# Notebook: a nanobody against the DUF3775 domain-containing protein from Tateyamaria

The target was a DUF3775 domain-containing protein from Tateyamaria, possibly a single domain of it.

Target sequence: MELEIERAVVAQVVLMGRELERAEAELRGLIDRLDTDEQAELIAIMWVGRGAFEPDDWNEALHTAESEATTPCADYLLGTPHFTDHLEAGMEALGLPLGDDEDALLR

Starting nanobody sequence: QVQLVESGGGLVQPRGSLRLSCAASGFTSSIDIYSWYRQAPGKEREMVSTINLRLGIINYSDSVKGRFTISRDNAKNTVYLHMNSLKPEDTAVYYCNAMALWDNPWGQGTQVTVSS

All structures and effects below were computed, not measured: they are a structural model's likely but unverified predictions. Residues are numbered sequentially along each chain.

## The CDR2 edge and the CDR3 tip

The first mutant carried the swap L55R, in CDR2 of the binder. It was predicted to weaken binding, so the starting design remained the current lead. Leu55 had packed against the target's Gly51, in the loop that follows the helix ending near Arg50. The model could not place Arg55 reliably, so no replacement contact can be claimed. A likely reason is that a small nonpolar contact was given up for a large charged side chain with no dependable partner.

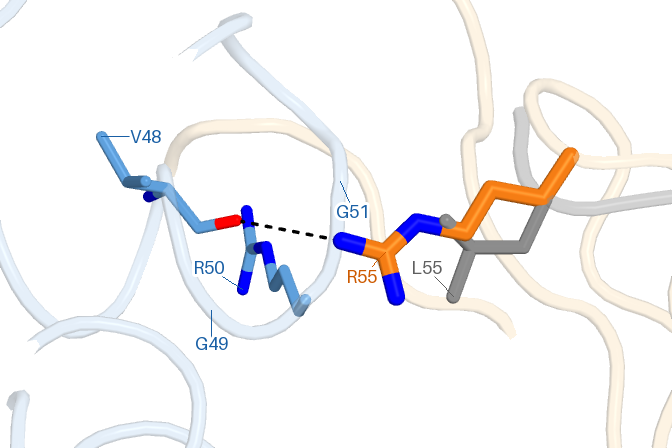
Close-up of L55R with target residues Val48, Gly49, Arg50 and Gly51; the old side chain is gray, the new one orange and the target's residues blue. Each close-up shows one of several predicted models, with close polar atoms joined by dashes; some don't hold up in repeat predictions, and the text doesn't count them.

The next mutant made the swap D103S, near the end of CDR3. Predicted affinity was higher, and D103S was carried forward in the new current lead. Neither Asp103 nor Ser103 held a steady contact with the target, so the contacts do not explain the gain. The swap did remove a negative charge, and the target's sequence is rich in Asp and Glu. Less long-range repulsion is therefore possible, but this is only an inference.

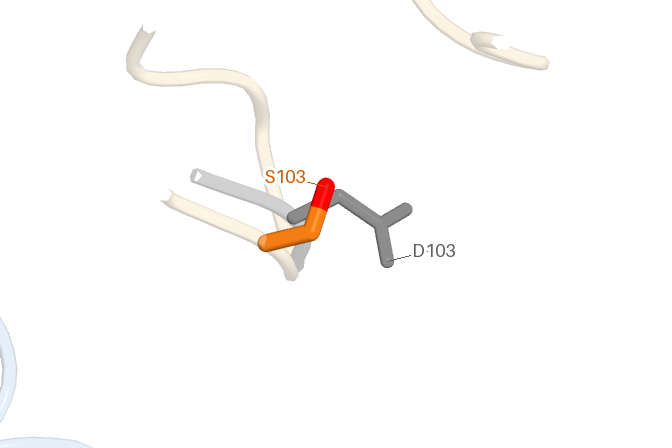
Close-up of D103S, with no target residue close enough to be drawn.

L55R was then made again, this time on the lead containing Ser103. The mutant came out behind in the prediction, and Leu55 stayed. In this lead Leu55 packed on the target's Arg50 and Gly51, whereas Arg55 made only loose contact with Gly49, Arg50 and Gly51. Elsewhere, the binder's Asn104 gained a side-chain hydrogen bond to Thr80, and its Trp106 packed on Pro81. Those additions apparently did not compensate for a long, charged side chain that had found no firm polar contact.

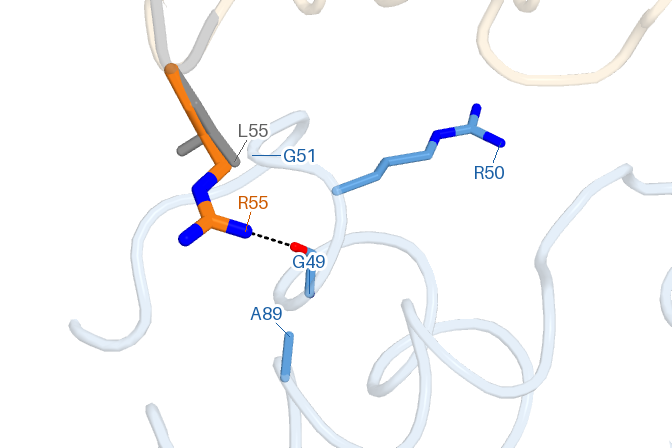
Close-up of L55R in the lead containing Ser103, with target residues Gly49, Arg50, Gly51 and Ala89.

## Trp102 and Leu101 in CDR3

The mutant W102M changed a central CDR3 side chain. The model predicted a large loss, and Trp102 was kept. Trp102 packed across the target's Ile43, Trp47, Ala65, Glu68, Ala69 and Tyr76, and its side chain also hydrogen-bonded to Glu68. Met102 had no reliable placement. Methionine is nonpolar too, but it lacks the broad aromatic surface of tryptophan and the ring's polar group, which probably accounts for the size of the loss.

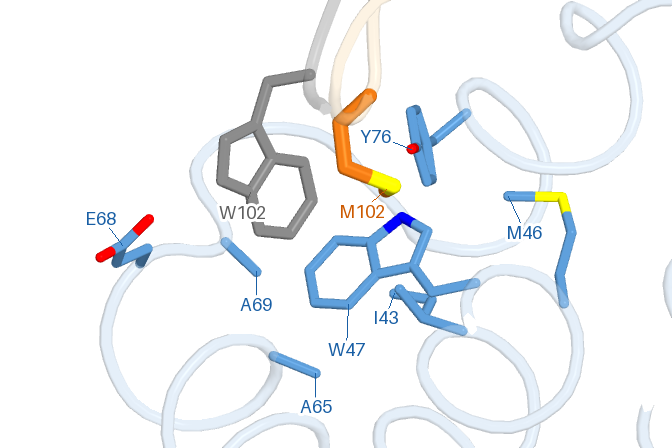
Close-up of W102M, laid onto the earlier design's pose, with target residues Ile43, Met46, Trp47, Ala65, Glu68, Ala69 and Tyr76.

Beside it, L101F gave a mutant with essentially unchanged predicted affinity; the current lead kept Leu101. Leu101 had packed on the target's Trp47, while its backbone hydrogen-bonded to Arg50 and Tyr76. Phe101 packed on Trp47, Phe53 and Thr64, but those backbone bonds were gone.

Other contacts shifted as well. Ile33 packed on Arg50, the backbone of Ala100 bonded to Tyr76, and the side chain of Trp102 bonded to the backbone of Ala65. In exchange, the binder's Tyr37 lost its hydrogen bond to His82, and Arg54 lost both its packing on Gly51 and its side-chain bond to that residue's backbone. The simplest reading is that gains and losses roughly cancelled.

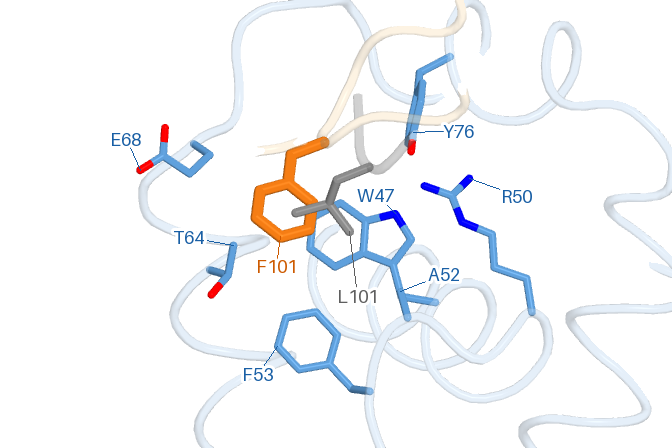
Close-up of L101F with target residues Trp47, Arg50, Ala52, Phe53, Thr64, Glu68 and Tyr76.

## Asn52 in CDR2 and Asp32 in CDR1

In the mutant N52R, a CDR2 residue facing the target's Arg50 was exchanged. The predicted effect was strongly negative, so Asn52 stayed in the lead. Its side chain had hydrogen-bonded to the backbone of Arg50. Arg52 could not be positioned with any certainty. It is bulkier than asparagine and brings a positive charge close to another one, a plausible source of the trouble.

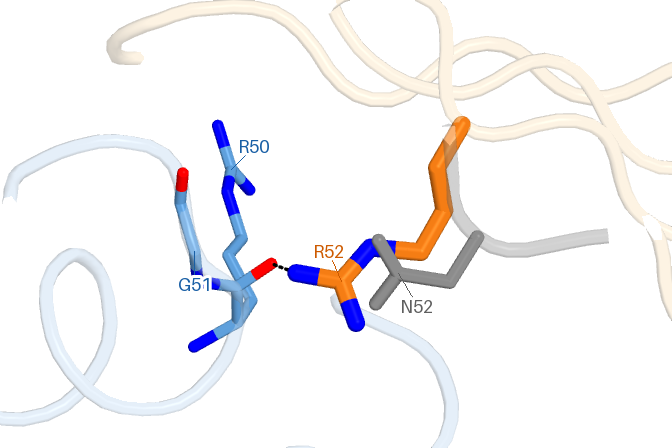
Close-up of N52R with target residues Arg50 and Gly51.

The same position was then given a small polar residue, N52S. This mutant, too, was predicted to bind far more weakly, and it was not carried forward. Serine can form hydrogen bonds, yet the model gave no trustworthy pose in which Ser52 replaced Asn52's bond to the backbone of Arg50. Its shorter side chain may not reach. Taken with N52R, this suggests that both the size and the polarity of asparagine suit this spot.

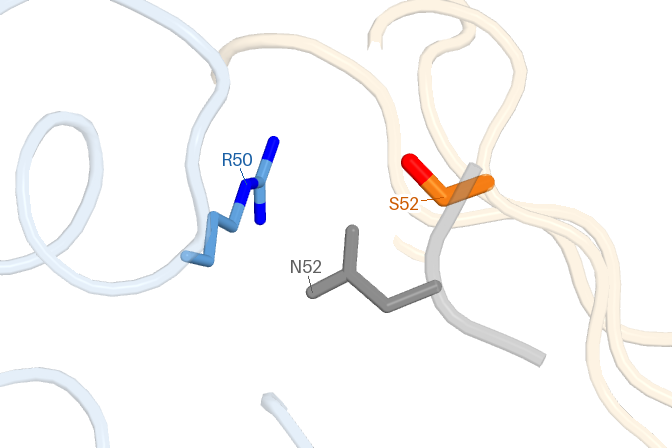
Close-up of N52S with target residue Arg50.

The mutant D32Y altered CDR1. It fell far behind the current lead in the prediction, and Asp32 was retained. Asp32 had formed a salt bridge with the target's Arg50 and packed on Ala52. No dependable pose was found for Tyr32. Tyrosine is neutral under ordinary conditions, so it cannot replace the charge pairing with Arg50, and that loss is the likeliest explanation.

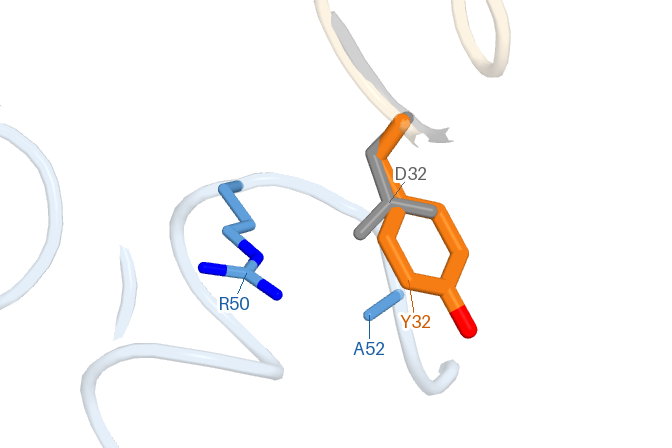
Close-up of D32Y, laid onto the earlier design's pose, with target residues Arg50 and Ala52.

## CDR2 and CDR3 changed together

One mutant combined R54L in CDR2 with M99V and L101S in CDR3. Together the swaps brought a large predicted loss, and none was kept. Arg54 had packed on the target's Gly51 and Ala52, and its side chain had hydrogen-bonded to the backbone of both. Met99 had packed on Arg50, Thr80 and Pro81, and Leu101 on Trp47, with backbone bonds to Arg50 and Tyr76.

None of the three new side chains could be placed reliably. Leu54 cannot form the side-chain hydrogen bonds that Arg54 made, which may have contributed, but this mutant cannot divide the blame among its swaps.

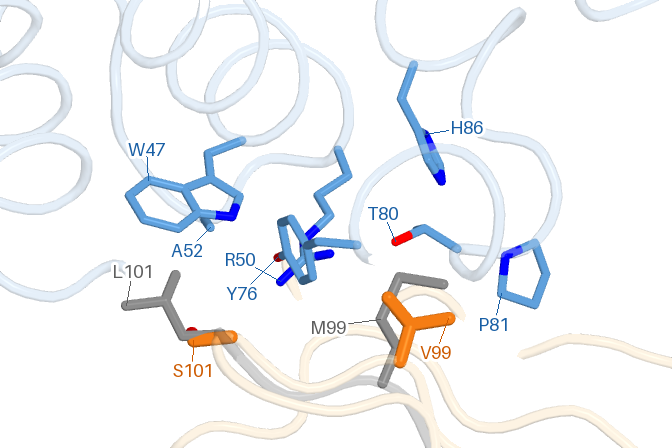
Close-up of L101S and M99V, laid onto the earlier design's pose, with target residues Trp47, Arg50, Ala52, Tyr76, Thr80, Pro81 and His86.

L101K then placed a charged side chain at position 101. This mutant was predicted to bind less well than the lead, which kept Leu101. Lys101 packed on the target's Trp47, Phe53 and Thr64, much as Phe101 had, and the backbone bonds from this position to Arg50 and Tyr76 were again absent.

The backbone of Ala100 now bonded to Tyr76, while Trp102 packed on Cys73 and its side chain bonded to the backbone of Ala65. Packing was lost from Arg54 to Gly51, Leu55 to Arg50 and Met99 to Thr80. Since phenylalanine had made similar local contacts without a predicted penalty, lysine's unpaired charge beside aromatic residues is a reasonable suspect.

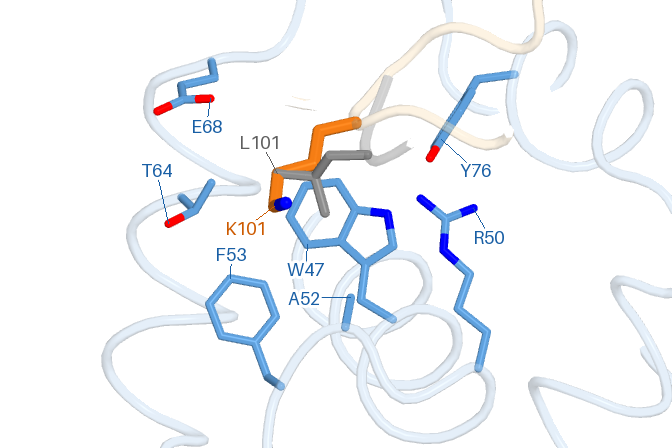
Close-up of L101K with target residues Trp47, Arg50, Ala52, Phe53, Thr64, Glu68 and Tyr76.

Another mutant joined L55R and I57T in CDR2 with M99Q in CDR3. It came out far ahead in the prediction, and all three swaps entered the new current lead. Arg55 now packed on the target's Arg50, and its side chain hydrogen-bonded to the backbone of Val48 and Gly49. Gln99 kept the packing on Thr80 and Pro81 that Met99 had made, and added side-chain bonds to Arg50, His86 and the backbone of Pro81. Position 57 had no steady target contact before or after.

Around them, Ile33 packed on Arg50, and the backbones of Ala100 and Trp102 bonded to Tyr76. Leu101 lost its backbone bonds to Arg50 and Tyr76, and Arg54 lost its side-chain bond to the backbone of Gly51. The new polar contacts probably helped, but the credit cannot be split here, especially as L55R alone had twice been predicted to do harm.

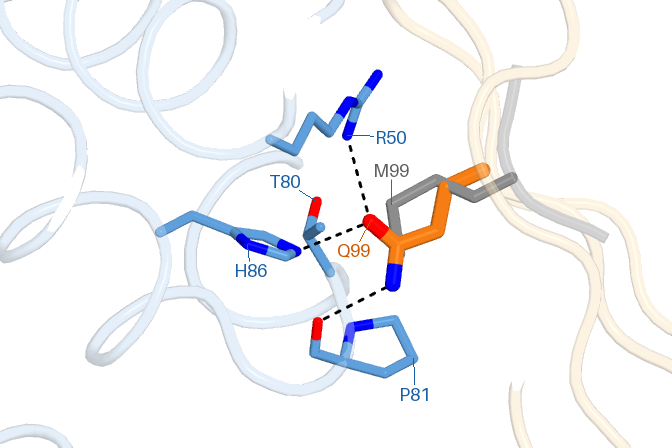
Close-up of M99Q with target residues Arg50, Thr80, Pro81 and His86.

## Position 55 again, and the CDR3 contacts

The mutant R55S tested position 55 in this new setting. Predicted affinity was far lower, and Arg55 remained. Ser55 made no steady contact, so the bonds to the backbone of Val48 and Gly49 disappeared along with the packing on Arg50. The side chain of Arg54 also lost its bond to the backbone of Ala52. Serine is polar but short, and probably cannot span the distance that arginine covers.

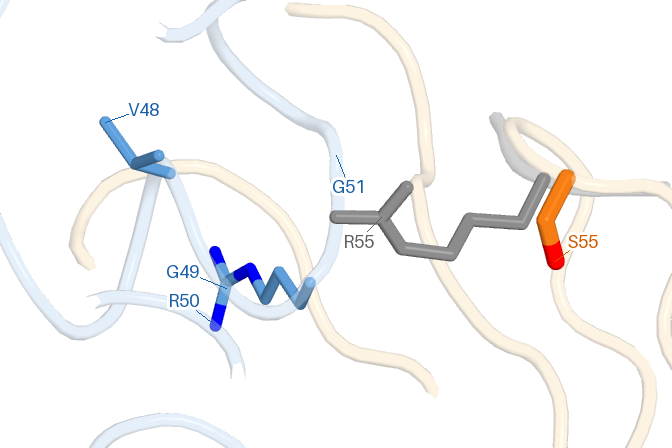
Close-up of R55S with target residues Val48, Gly49, Arg50 and Gly51.

With L101V, position 101 received a smaller nonpolar side chain. The mutant showed a plain predicted loss, leaving Leu101 in place. Leu101 had packed on the target's Trp47 and Phe53; Val101 reached only Trp47. Trp102 gained packing on Cys73, and the side chain of Asn104 gained a bond to the backbone of Tyr76, but neither was enough to offset the loss. Valine's smaller nonpolar surface fits this result.

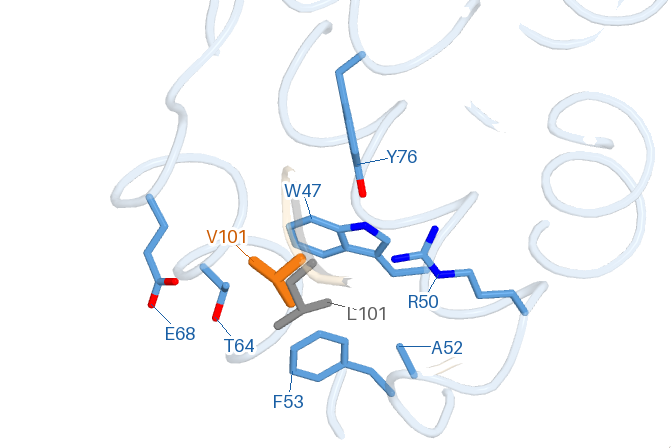
Close-up of L101V with target residues Trp47, Arg50, Ala52, Phe53, Thr64, Glu68 and Tyr76.

The mutant Q99Y replaced the glutamine in CDR3 with an aromatic residue. It was predicted to weaken binding severely, and Gln99 was kept. Gln99 had bonded to the target's Arg50 and His86 and to the backbone of Pro81, while packing on Thr80 and Pro81. Tyr99 had no settled pose that preserved this network. Its bulky ring may simply be too large for the site.

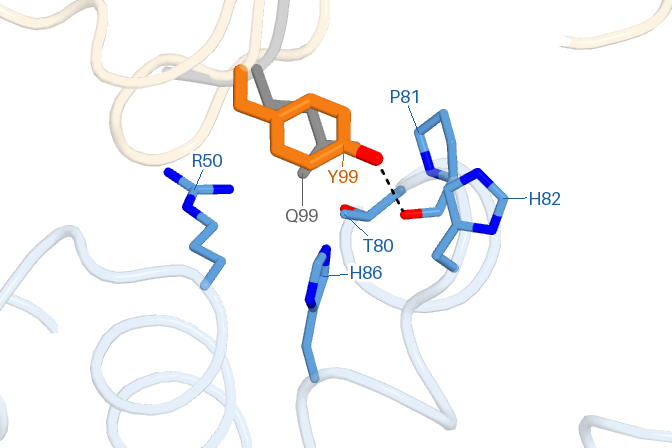
Close-up of Q99Y with target residues Arg50, Thr80, Pro81, His82 and His86.

Three CDR3 swaps, N97D, Q99G and A100T, were combined in the next mutant. The predicted effect was again strongly negative, and the lead was unchanged. Asn97 had touched Pro81 only lightly, Gln99 had supplied the bonds and packing just described, and the backbone of Ala100 had bonded to Arg50 and Tyr76. None of the replacements was placed reliably. Glycine has no side chain with which to replace Gln99's contacts, a likely contributor, although the three effects cannot be separated.

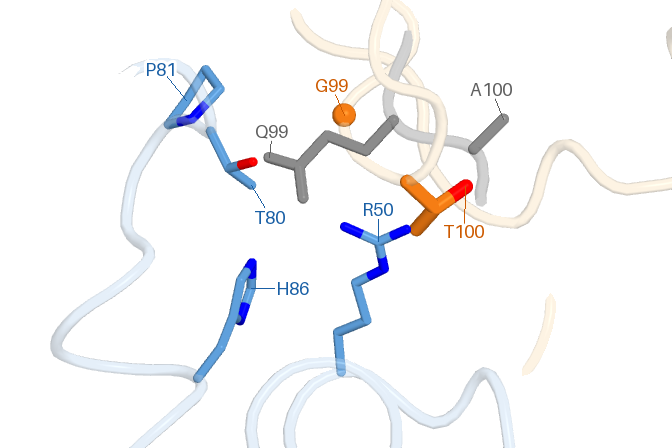
Close-up of Q99G and A100T, laid onto the earlier design's pose, with target residues Arg50, Thr80, Pro81 and His86.

## Tyr34 in CDR1

The mutant Y34V changed a CDR1 residue. It was predicted to strengthen binding, and Val34 joined the current lead. Neither Tyr34 nor Val34 touched the target steadily, so any benefit must be indirect.

Elsewhere, the side chain of Arg55 gained a bond to the backbone of Arg50, and Trp102 gained packing on Cys73 and a side-chain bond to the backbone of Ala65. Tyr37 lost its bond to His82, and Arg54 its side-chain bond to the backbone of Ala52. The binder's Glu44 no longer sat near the target's Glu21, a like-charged neighbor. These shifts accompany the gain without proving its cause.

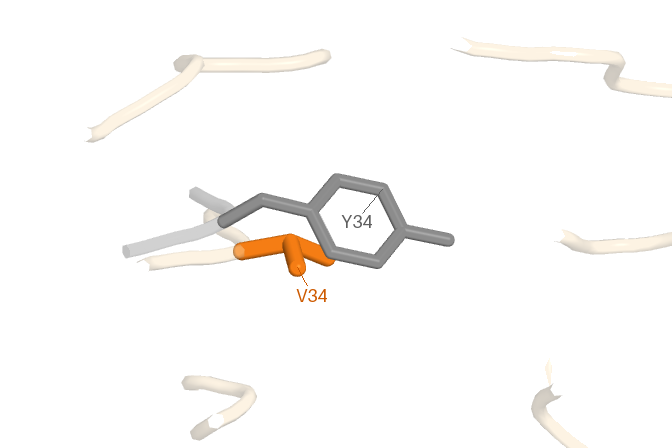
Close-up of Y34V, with no target residue close enough to be drawn.

## What this target wants from a binder

The last lead was the best design overall, with a large predicted gain over the start. It carried Y34V, L55R, I57T, M99Q and D103S.

Final nanobody sequence: QVQLVESGGGLVQPRGSLRLSCAASGFTSSIDIVSWYRQAPGKEREMVSTINLRRGTINYSDSVKGRFTISRDNAKNTVYLHMNSLKPEDTAVYYCNAQALWSNPWGQGTQVTVSS

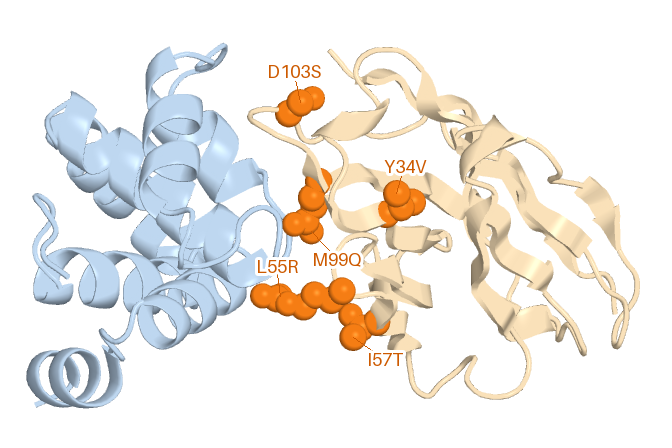
The whole final complex, with the target pale blue, the binder pale orange and the side chains that differ from the start shown as orange spheres.

The predictions favor a broad aromatic anchor at position 102, where tryptophan covers the nonpolar surface around Trp47 and Tyr76. Next to it, position 101 favors a sizeable nonpolar side chain: leucine and phenylalanine were nearly equal, while valine and lysine fell behind.

Around the target's Arg50, they favor a negative charge at position 32 and asparagine at 52. Tyrosine at 32, and either arginine or serine at 52, are best avoided.

Position 99 favors glutamine, which can both bond and pack near Arg50, Pro81 and His86; tyrosine there was strongly disfavored. Arginine at 55 depends on its surroundings. It was unfavorable in the earlier leads, but valuable beside Gln99 and Thr57, where serine could not replace it.

Some lessons stay open. Leucine at 54, glycine at 99 and threonine at 100 were tried only in combinations, as was the favorable I57T. Finally, D103S and Y34V show that residues without steady target contact can still matter in the prediction, so changes away from the contact surface deserve testing too.